Interviewer: The binder covers a surface of excisionase that combines loops with a helical stretch. What holds it there?

Target: MYLTLQEWNARQRRPRSLETVRRWVRECRIFPPPVKDGREYLFHESAVKVDLNRPVTGSLLKRIRNGKKAKS

Starting binder, 89 residues: SPELERRRVYRQAASGLAELILEVADSSEEETYRRLSSFFAAAARQSPLHKEMLAEAGRDIANALLRSGDLAEKYHRIARIILEIIAQQ

Here is the predicted structure of the unmutated complex.
């Protein structure tokens, strides 16, 4: 199932301004990448904002061991 | 360069999967399977490159989870689900 950008943002634990979410799309910070359908983006319902600047596996293990879940 | 693009997509896929693992950590086994399966299917629909890179990242992350004996059992179960989903592709 796919969502509009506004629908996807509303489902996040911490919704942001639509301009902020549009910036994330432009900066390739959404995975899977949204698909452009004419004048708007369509997000997969399980799409997530990603952090491209950190080593992934080590960071994940640290977060699990600290007991902290991913949040906005 | 094709190699830089593969590295970029790998990092995006790995980061996305890591976030989803944390989001589903306290979910039922059925909901965990549903969300992970849908995530992998969406990457596959995006392109062969996204499918390949998510599968590679998924194997790397799942193996790291399984090698870490100090983690709660739910993370080992999540790792096994990931490997099962990849094997079904």
């Amino acid at each position: 199932m796919y969502l509009t950008l506004q629908e996807w943002n509303a489902r996040q634990r911490r919704p942001r301004s639509l301009e902020t979410v549009r910036r994330w799309v432009r900066e390739c910070r959404i995975f899977p990448p949204p698909v452009k359908d004419g004048r708007e983006y369509l997000f997969h319902e399980s799409a997530v904002k990603v952090d491209l600047n950190r080593p992934v596996t080590g960071s994940l293990l640290k977060r699990i061991r600290n007991g902290k879940k991913a949040k906005s | 360069s094709p190699e830089l693009e593969r590295r970029r997509v790998y990092r995006q896929a790995a980061s996305g999967l890591a976030e989803l693992i944390l989001e589903v950590a306290d979910s039922s086994e059925e909901e965990t399977y549903r969300r992970l399966s849908s995530f992998f299917a969406a990457a596959a629909r995006q392109s062969p490159l996204h499918k390949e890179m998510l599968a590679e990242a998924g194997r790397d992350i799942a193996n790291a989870l399984l090698r870490s004996g100090d983690l709660a059992e739910k993370y080992h179960r999540i790792a096994r689900i990931i490997l099962e989903i990849i094997a079904q592709q």

Designer: All structures and binding effects here come from a model, not from measurement. The binder's first three helices surround the target's Phe31, while helix 1 also runs past target Val48, Val50 and Leu60. Every substitution is in the binder, and every contact partner is in the target.

Interviewer: The first trial combines Ala13→Leu, Arg34→Trp and Ala42→Arg. Ala13 rests on Phe31, Arg34 pairs with Glu45, and Ala42 meets Pro32 and His44. With only these differences, would binding stay the same?

Designer: No, it is predicted to decrease. No reliable pose emerges. Crowding or the lost salt bridge could be responsible.

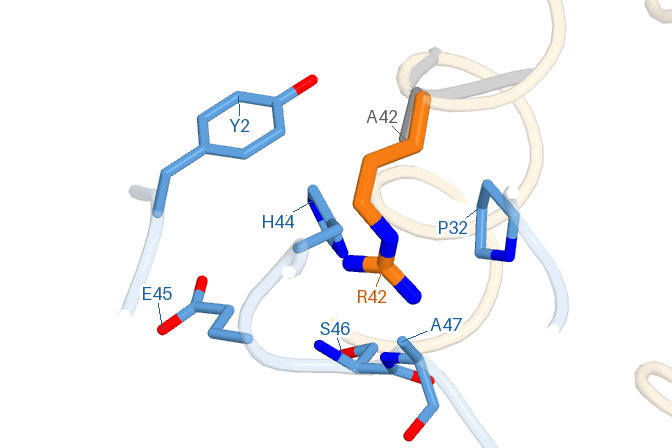
Ala42→Arg overlaid on the earlier pose near target Pro32 and His44, with the old side chain gray, the new orange and the target blue. These views use one predicted model apiece and draw its polar contacts as dashes; a bond that most other predictions lack is treated as absent in the text.

Interviewer: Glu23→Ala comes with Leu71→Met. Glu23 grazes Val48, and Leu71, in a loop, leans on Arg65. Which way does affinity shift?

Designer: Neither way, by prediction. Ala23 loses touch, while Met71 adds Leu61 and Ile64, apparently to little benefit.

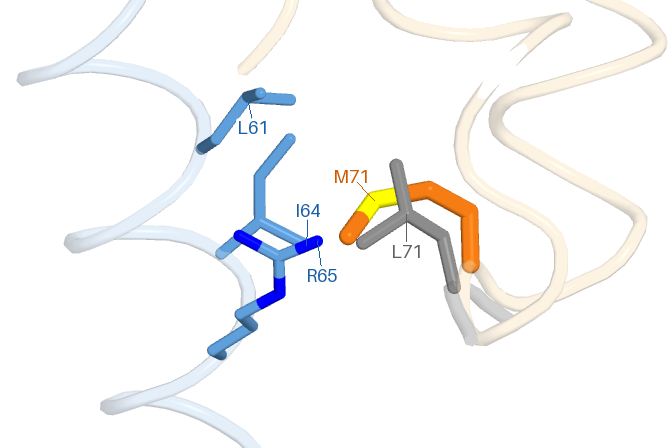
Leu71→Met beside target Leu61, Ile64 and Arg65.

Interviewer: Take Gln12→Tyr, Ser15→Met and Ser38→Leu. Gln12 hydrogen-bonds to Cys28's backbone and contacts Phe31 and Leu52. Ser15 touches Val50 and bonds to Asp51's backbone, while Ser38 skims His44 and Glu45. Would ordering this give me a better binder?

Designer: No, a worse one is expected, with no dependable pose. All three side chains grow, which may overfill the interface.

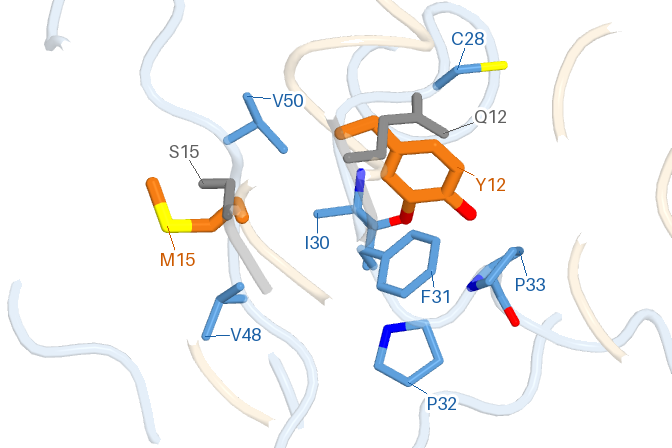
Gln12→Tyr and Ser15→Met near target Cys28, Phe31 and Val50.

Interviewer: On helix 2, consider Ser38→Tyr, Ala42→Leu and Gln46→Lys. Ser38 lies near His44, Ala42 against Pro32 and His44, and Gln46 on Pro33. Would binding hold steady?

Designer: No, computed binding falls, and the placement is uncertain. Bulk at 38 or 42 may push the helix away.

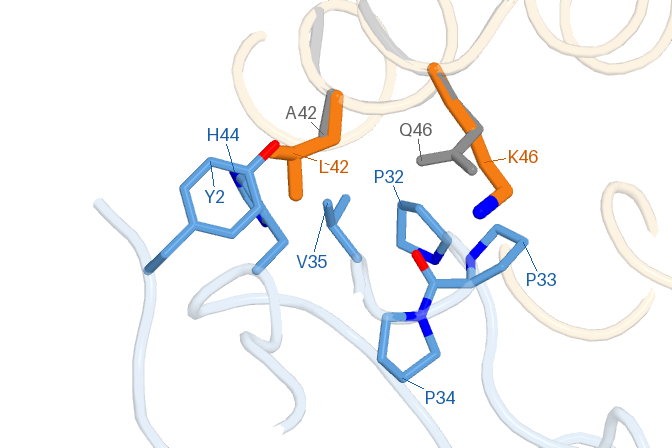
Ala42→Leu and Gln46→Lys overlaid on the earlier pose near target Pro32, Pro33 and His44.

Interviewer: Next are Gly16→Leu, Gln46→Phe and Leu65→Phe. Gly16 brushes Val48 and Val50, Gln46 contacts Pro33, and Leu65 grazes Leu60, Leu61 and Ile64. Predict the direction.

Designer: Sharply downward, with no trustworthy pose. Glycine may let helix 1 approach closely, though any of the three could be responsible.

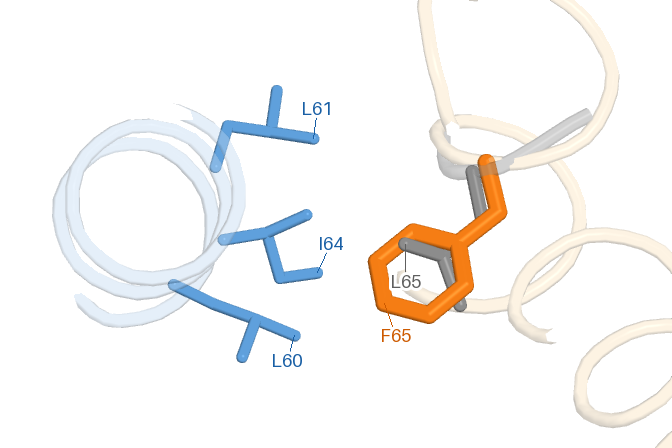
Leu65→Phe overlaid on the earlier pose near target Leu60, Leu61 and Ile64.

Interviewer: Ala13→Gly and Gln46→Arg replace residues resting on Phe31 and Pro33, respectively. Would that be a better binder to order?

Designer: No, the model rates it equivalent. Gly13 hardly reaches Phe31, and Arg46 keeps Pro33, probably through its hydrocarbon stem.

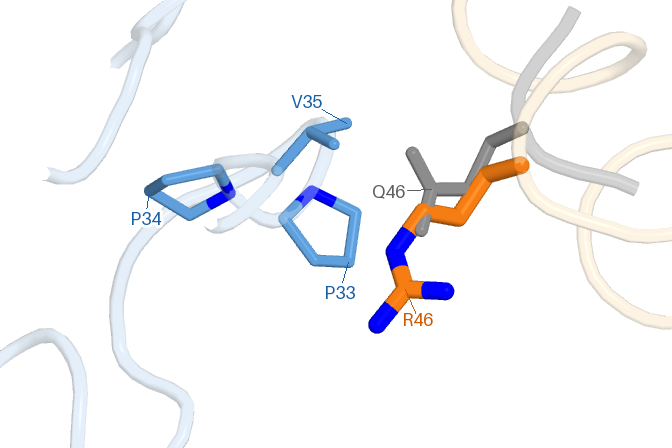
Gln46→Arg beside target Pro33, Pro34 and Val35.

Interviewer: Now Ala14→Ser, Glu19→Arg and Arg35→Lys. Ala14 touches Val56, Glu19 contacts Val48 and pairs with Arg63, and Arg35 skims Ser46. Would binding remain the same?

Designer: Yes, approximately, in the prediction. Ser14 and Lys35 keep those contacts. Arg19 stays on Val48 and trades the salt bridge for a hydrogen bond to Lys49's backbone, which may compensate.

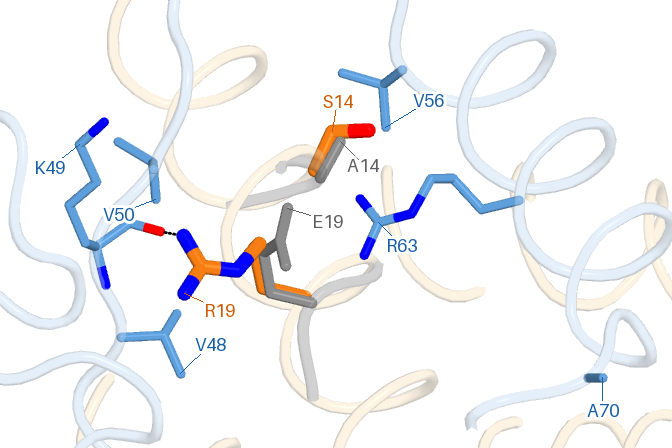
Glu19→Arg and Ala14→Ser near target Val48, Lys49, Val56 and Arg63.

Interviewer: Leu71→Tyr and Tyr75→Asn alter residues lying against Arg65 and Ile64, respectively. Where does affinity go?

Designer: It is expected to stay level. Tyr71 only grazes Arg65, and Asn75 only grazes Leu61 and Ile64, suggesting this edge contributes little.

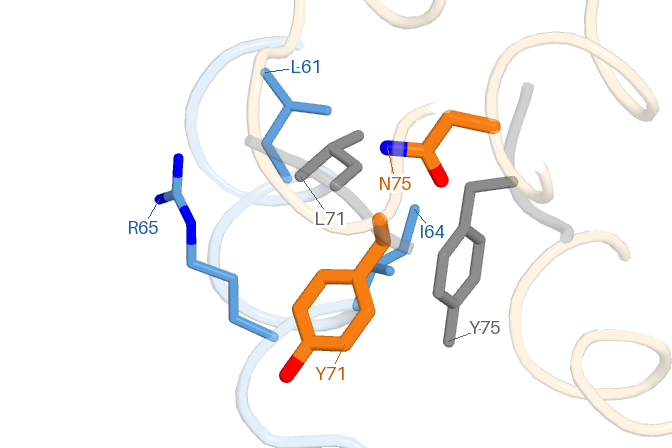
Leu71→Tyr and Tyr75→Asn near target Leu61, Ile64 and Arg65.

Interviewer: What about Ser15→Ala with Glu23→Gln? Ser15 meets Val50 and bonds to Asp51's backbone, and Glu23 brushes Val48. Would I get a better binder?

Designer: Yes, a better one is predicted, and it becomes the current lead. Ala15 keeps Val50 without the hydrogen bond, and Gln23 still brushes Val48. Alanine favors helices and suits a nonpolar neighbor, but neither substitution appears alone.

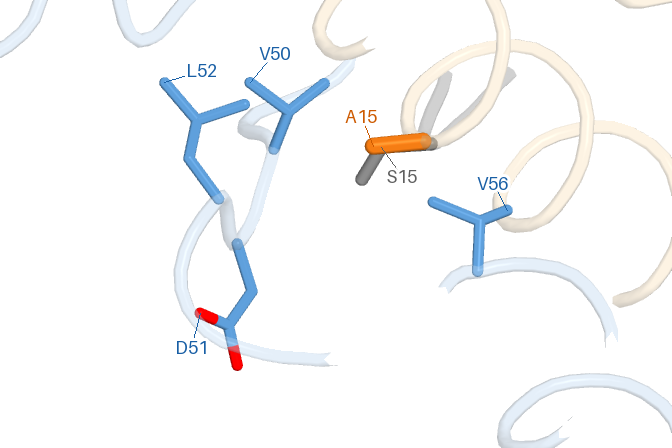
Ser15→Ala beside target Val50, Asp51 and Leu52.

Interviewer: Onto that lead go Gln23→Met, Arg35→Asn and Ala42→Arg. Gln23 skims Val48, Arg35 skims Ser46, and Ala42 sits against Pro32 and His44. Is binding unchanged?

Designer: No, modelled binding decreases. Met23 still skims Val48, and Asn35 hydrogen-bonds to Ser46. Arg42 keeps the old partners and bonds to Tyr2 and Pro33's backbone. These gains don't explain the decline, although every trial enlarging Ala42 fares worse.

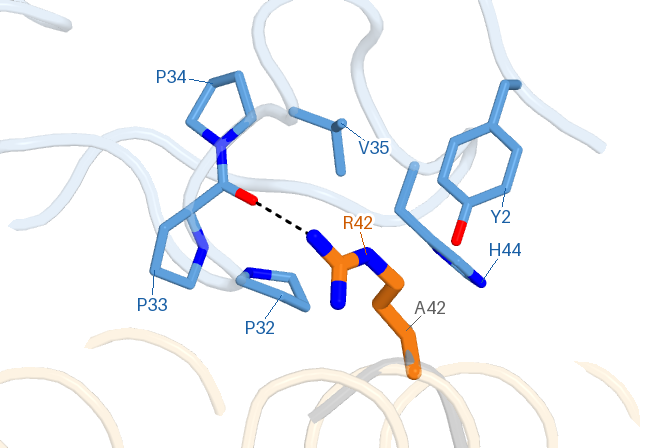
Ala42→Arg among target Tyr2, Pro32, Pro33 and His44.

Interviewer: Consider Gly16→Ala and Leu54→Arg. Gly16 lightly touches Phe31, Val48 and Val50, and Leu54, on helix 3, presses against Phe31. Up or down?

Designer: Predicted affinity drops steeply, and no convincing pose remains. Arginine would bring charge into a nonpolar cluster, and even a methyl group may crowd position 16.

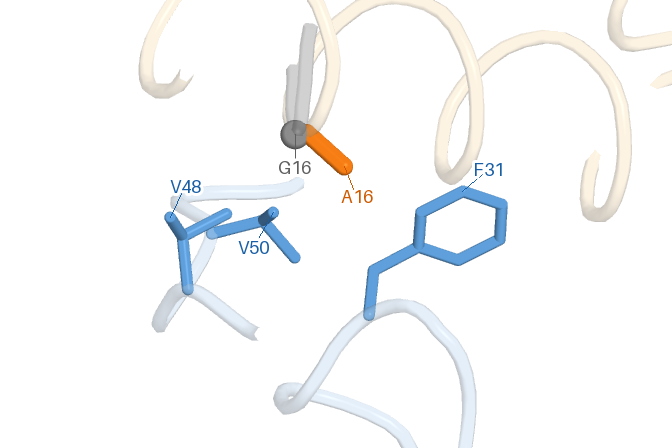
Gly16→Ala near target Phe31, Val48 and Val50.

Interviewer: Leu22→Phe comes with Asp70→Tyr. Leu22 contacts Leu60 and Arg63, and Asp70 pairs with Arg65. Would ordering it be an upgrade?

Designer: No, it is computed as equivalent. Phe22 keeps only Arg63, and Tyr70 has no stable partner. Binder Leu71 leaves Arg65, and binder Lys74 nears the like-charged Lys69. The Arg65 salt bridge seems dispensable.

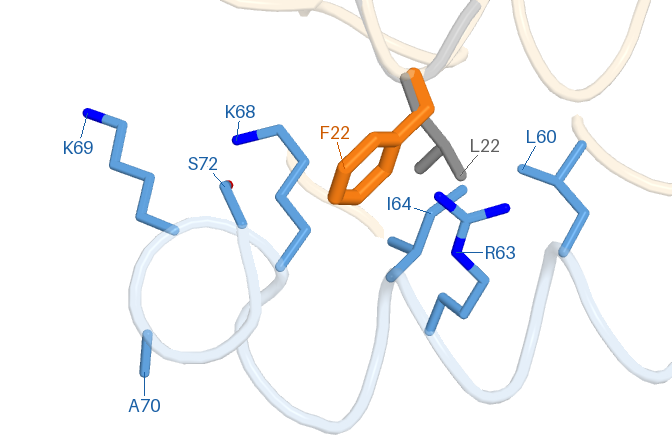
Leu22→Phe near target Leu60, Arg63 and Ile64.

Interviewer: Pair Leu22→Phe with Leu20→Met instead. Leu22 lies on Leu60 and Arg63, while Leu20 scarcely reaches Ser46. Would binding stay put?

Designer: Yes, that is the prediction. Phe22 keeps its partners and adds Ile64, and Met20 grazes Ser46 and Val48. The binder's Arg34 loses Glu45 and its Leu71 loses Arg65, perhaps offsetting any gain.

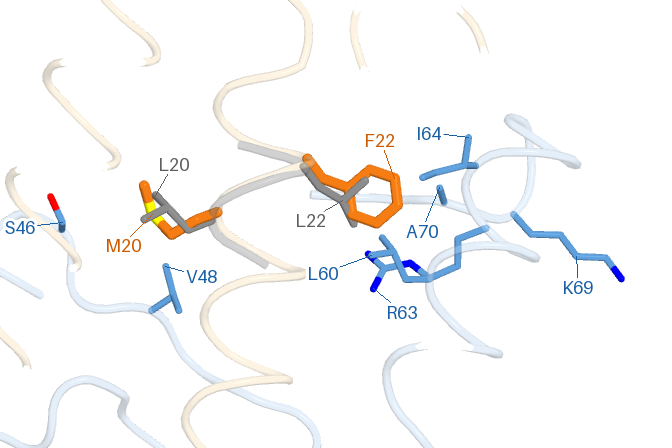
Leu22→Phe and Leu20→Met near target Ser46, Val48, Leu60 and Ile64.

Interviewer: Take Glu19→Leu, Gln46→Met and Leu54→Ile. Glu19 meets Val48 and Arg63, Gln46 meets Pro33, and Leu54 meets Phe31. Which direction does affinity move?

Designer: Downward, in the model. Met46 retains Pro33, but Ile54 hardly reaches Phe31. Leu19 keeps Val48 and loses the salt bridge, with no substitute bond like arginine's. Either loss could matter.

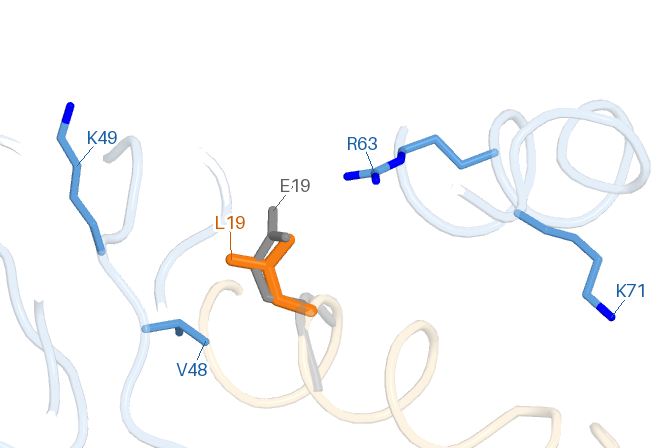
Glu19→Leu near target Val48, Lys49 and Arg63.

Interviewer: Now Leu20→Lys, Leu22→Val and Gln46→His. Leu20 grazes Ser46, Leu22 contacts Leu60 and Arg63, and Gln46 rests on Pro33. Would this order give me a better binder?

Designer: Yes, a far better one by prediction, and it becomes the current lead. Lys20 hydrogen-bonds to Ser46's backbone, Val22 keeps only Arg63, and His46 stays on Pro33. Elsewhere, binder Ile21 gains Leu60, Leu71 gains Leu61, and Phe39 trades Pro32 for Val48, while Arg34 loses Glu45 and Ser38 loses its bond to His44. The binder may be settling more snugly, but no single substitution can take the credit.

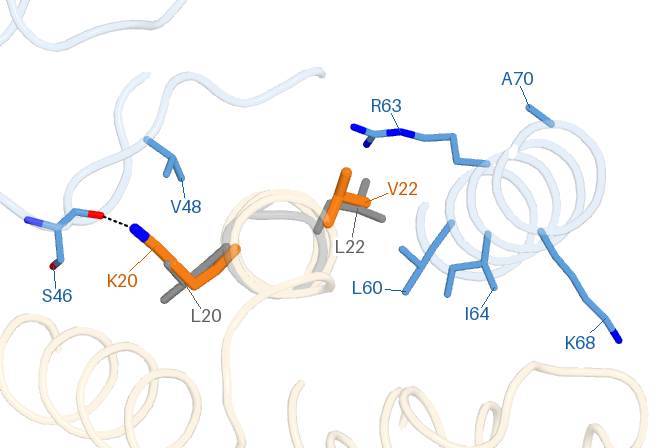
Leu22→Val and Leu20→Lys near target Ser46, Leu60 and Arg63.

Interviewer: Add Ala15→Leu and Asp26→Pro to that lead. Ala15 sits on Val50, and Asp26, in a loop, pairs with Lys71. Would binding remain the same?

Designer: No, it is predicted to fall greatly. Leu15 reaches Val50, Leu52, Arg54 and Val56, and binder Phe39 and Ala42 gain Pro32. However, binder Gln12 loses Leu52, and Pro26 forms no lasting contact. Leucine may wedge helix 1 outward, or proline may cost a useful salt bridge and distort the loop.

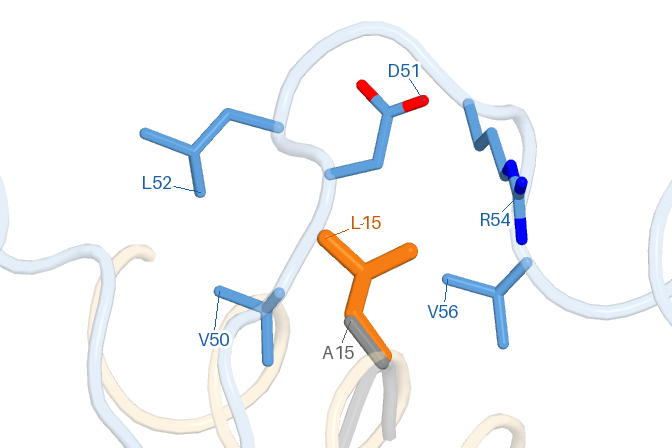
Ala15→Leu among target Val50, Leu52, Arg54 and Val56.

Interviewer: Which design comes out best overall?

Designer: The one carrying Ser15→Ala, Leu20→Lys, Leu22→Val, Glu23→Gln and Gln46→His. Its predicted binding is far better than the start's, with a confidently modelled interface.

Final binder: SPELERRRVYRQAAAGLAEKIVQVADSSEEETYRRLSSFFAAAARHSPLHKEMLAEAGRDIANALLRSGDLAEKYHRIARIILEIIAQQ

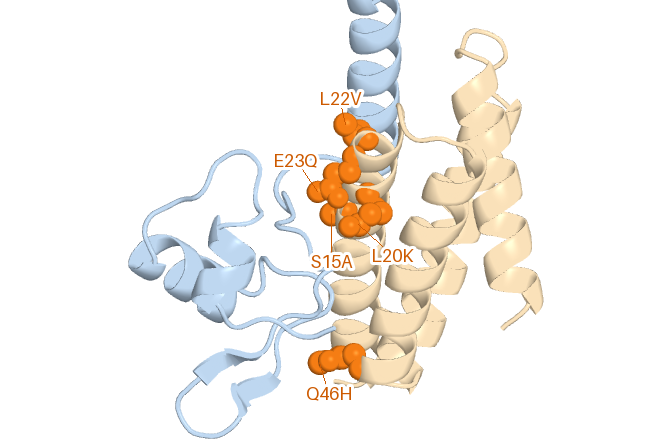
The whole final complex, with the target pale blue, the binder pale orange and side chains differing from the start as orange spheres.

Interviewer: So what does this target want from a binder?

Designer: The predictions favor nonpolar cover for target Phe31, supplied by binder Ala13, Phe39, Ala43 and Leu54, with Gln12 and His50 alongside. They favor small residues at binder positions 15, 16 and 42, facing target Val50, Val48 and His44. Binder Ala18 and Ile21 cover target Leu60, and Val22 meets Arg63.

At the rim, they favor a side chain at binder position 19 that can make a polar bond, plus Lys20 reaching the target's backbone and His46 on its Pro33. Binder positions 70, 71 and 75 appear tolerant.

They argue against enlarging positions 15, 16 or 42, replacing Leu54, or putting proline at 26, though each warning comes from combined substitutions. Extra contacts alone are no guarantee of stronger predicted binding.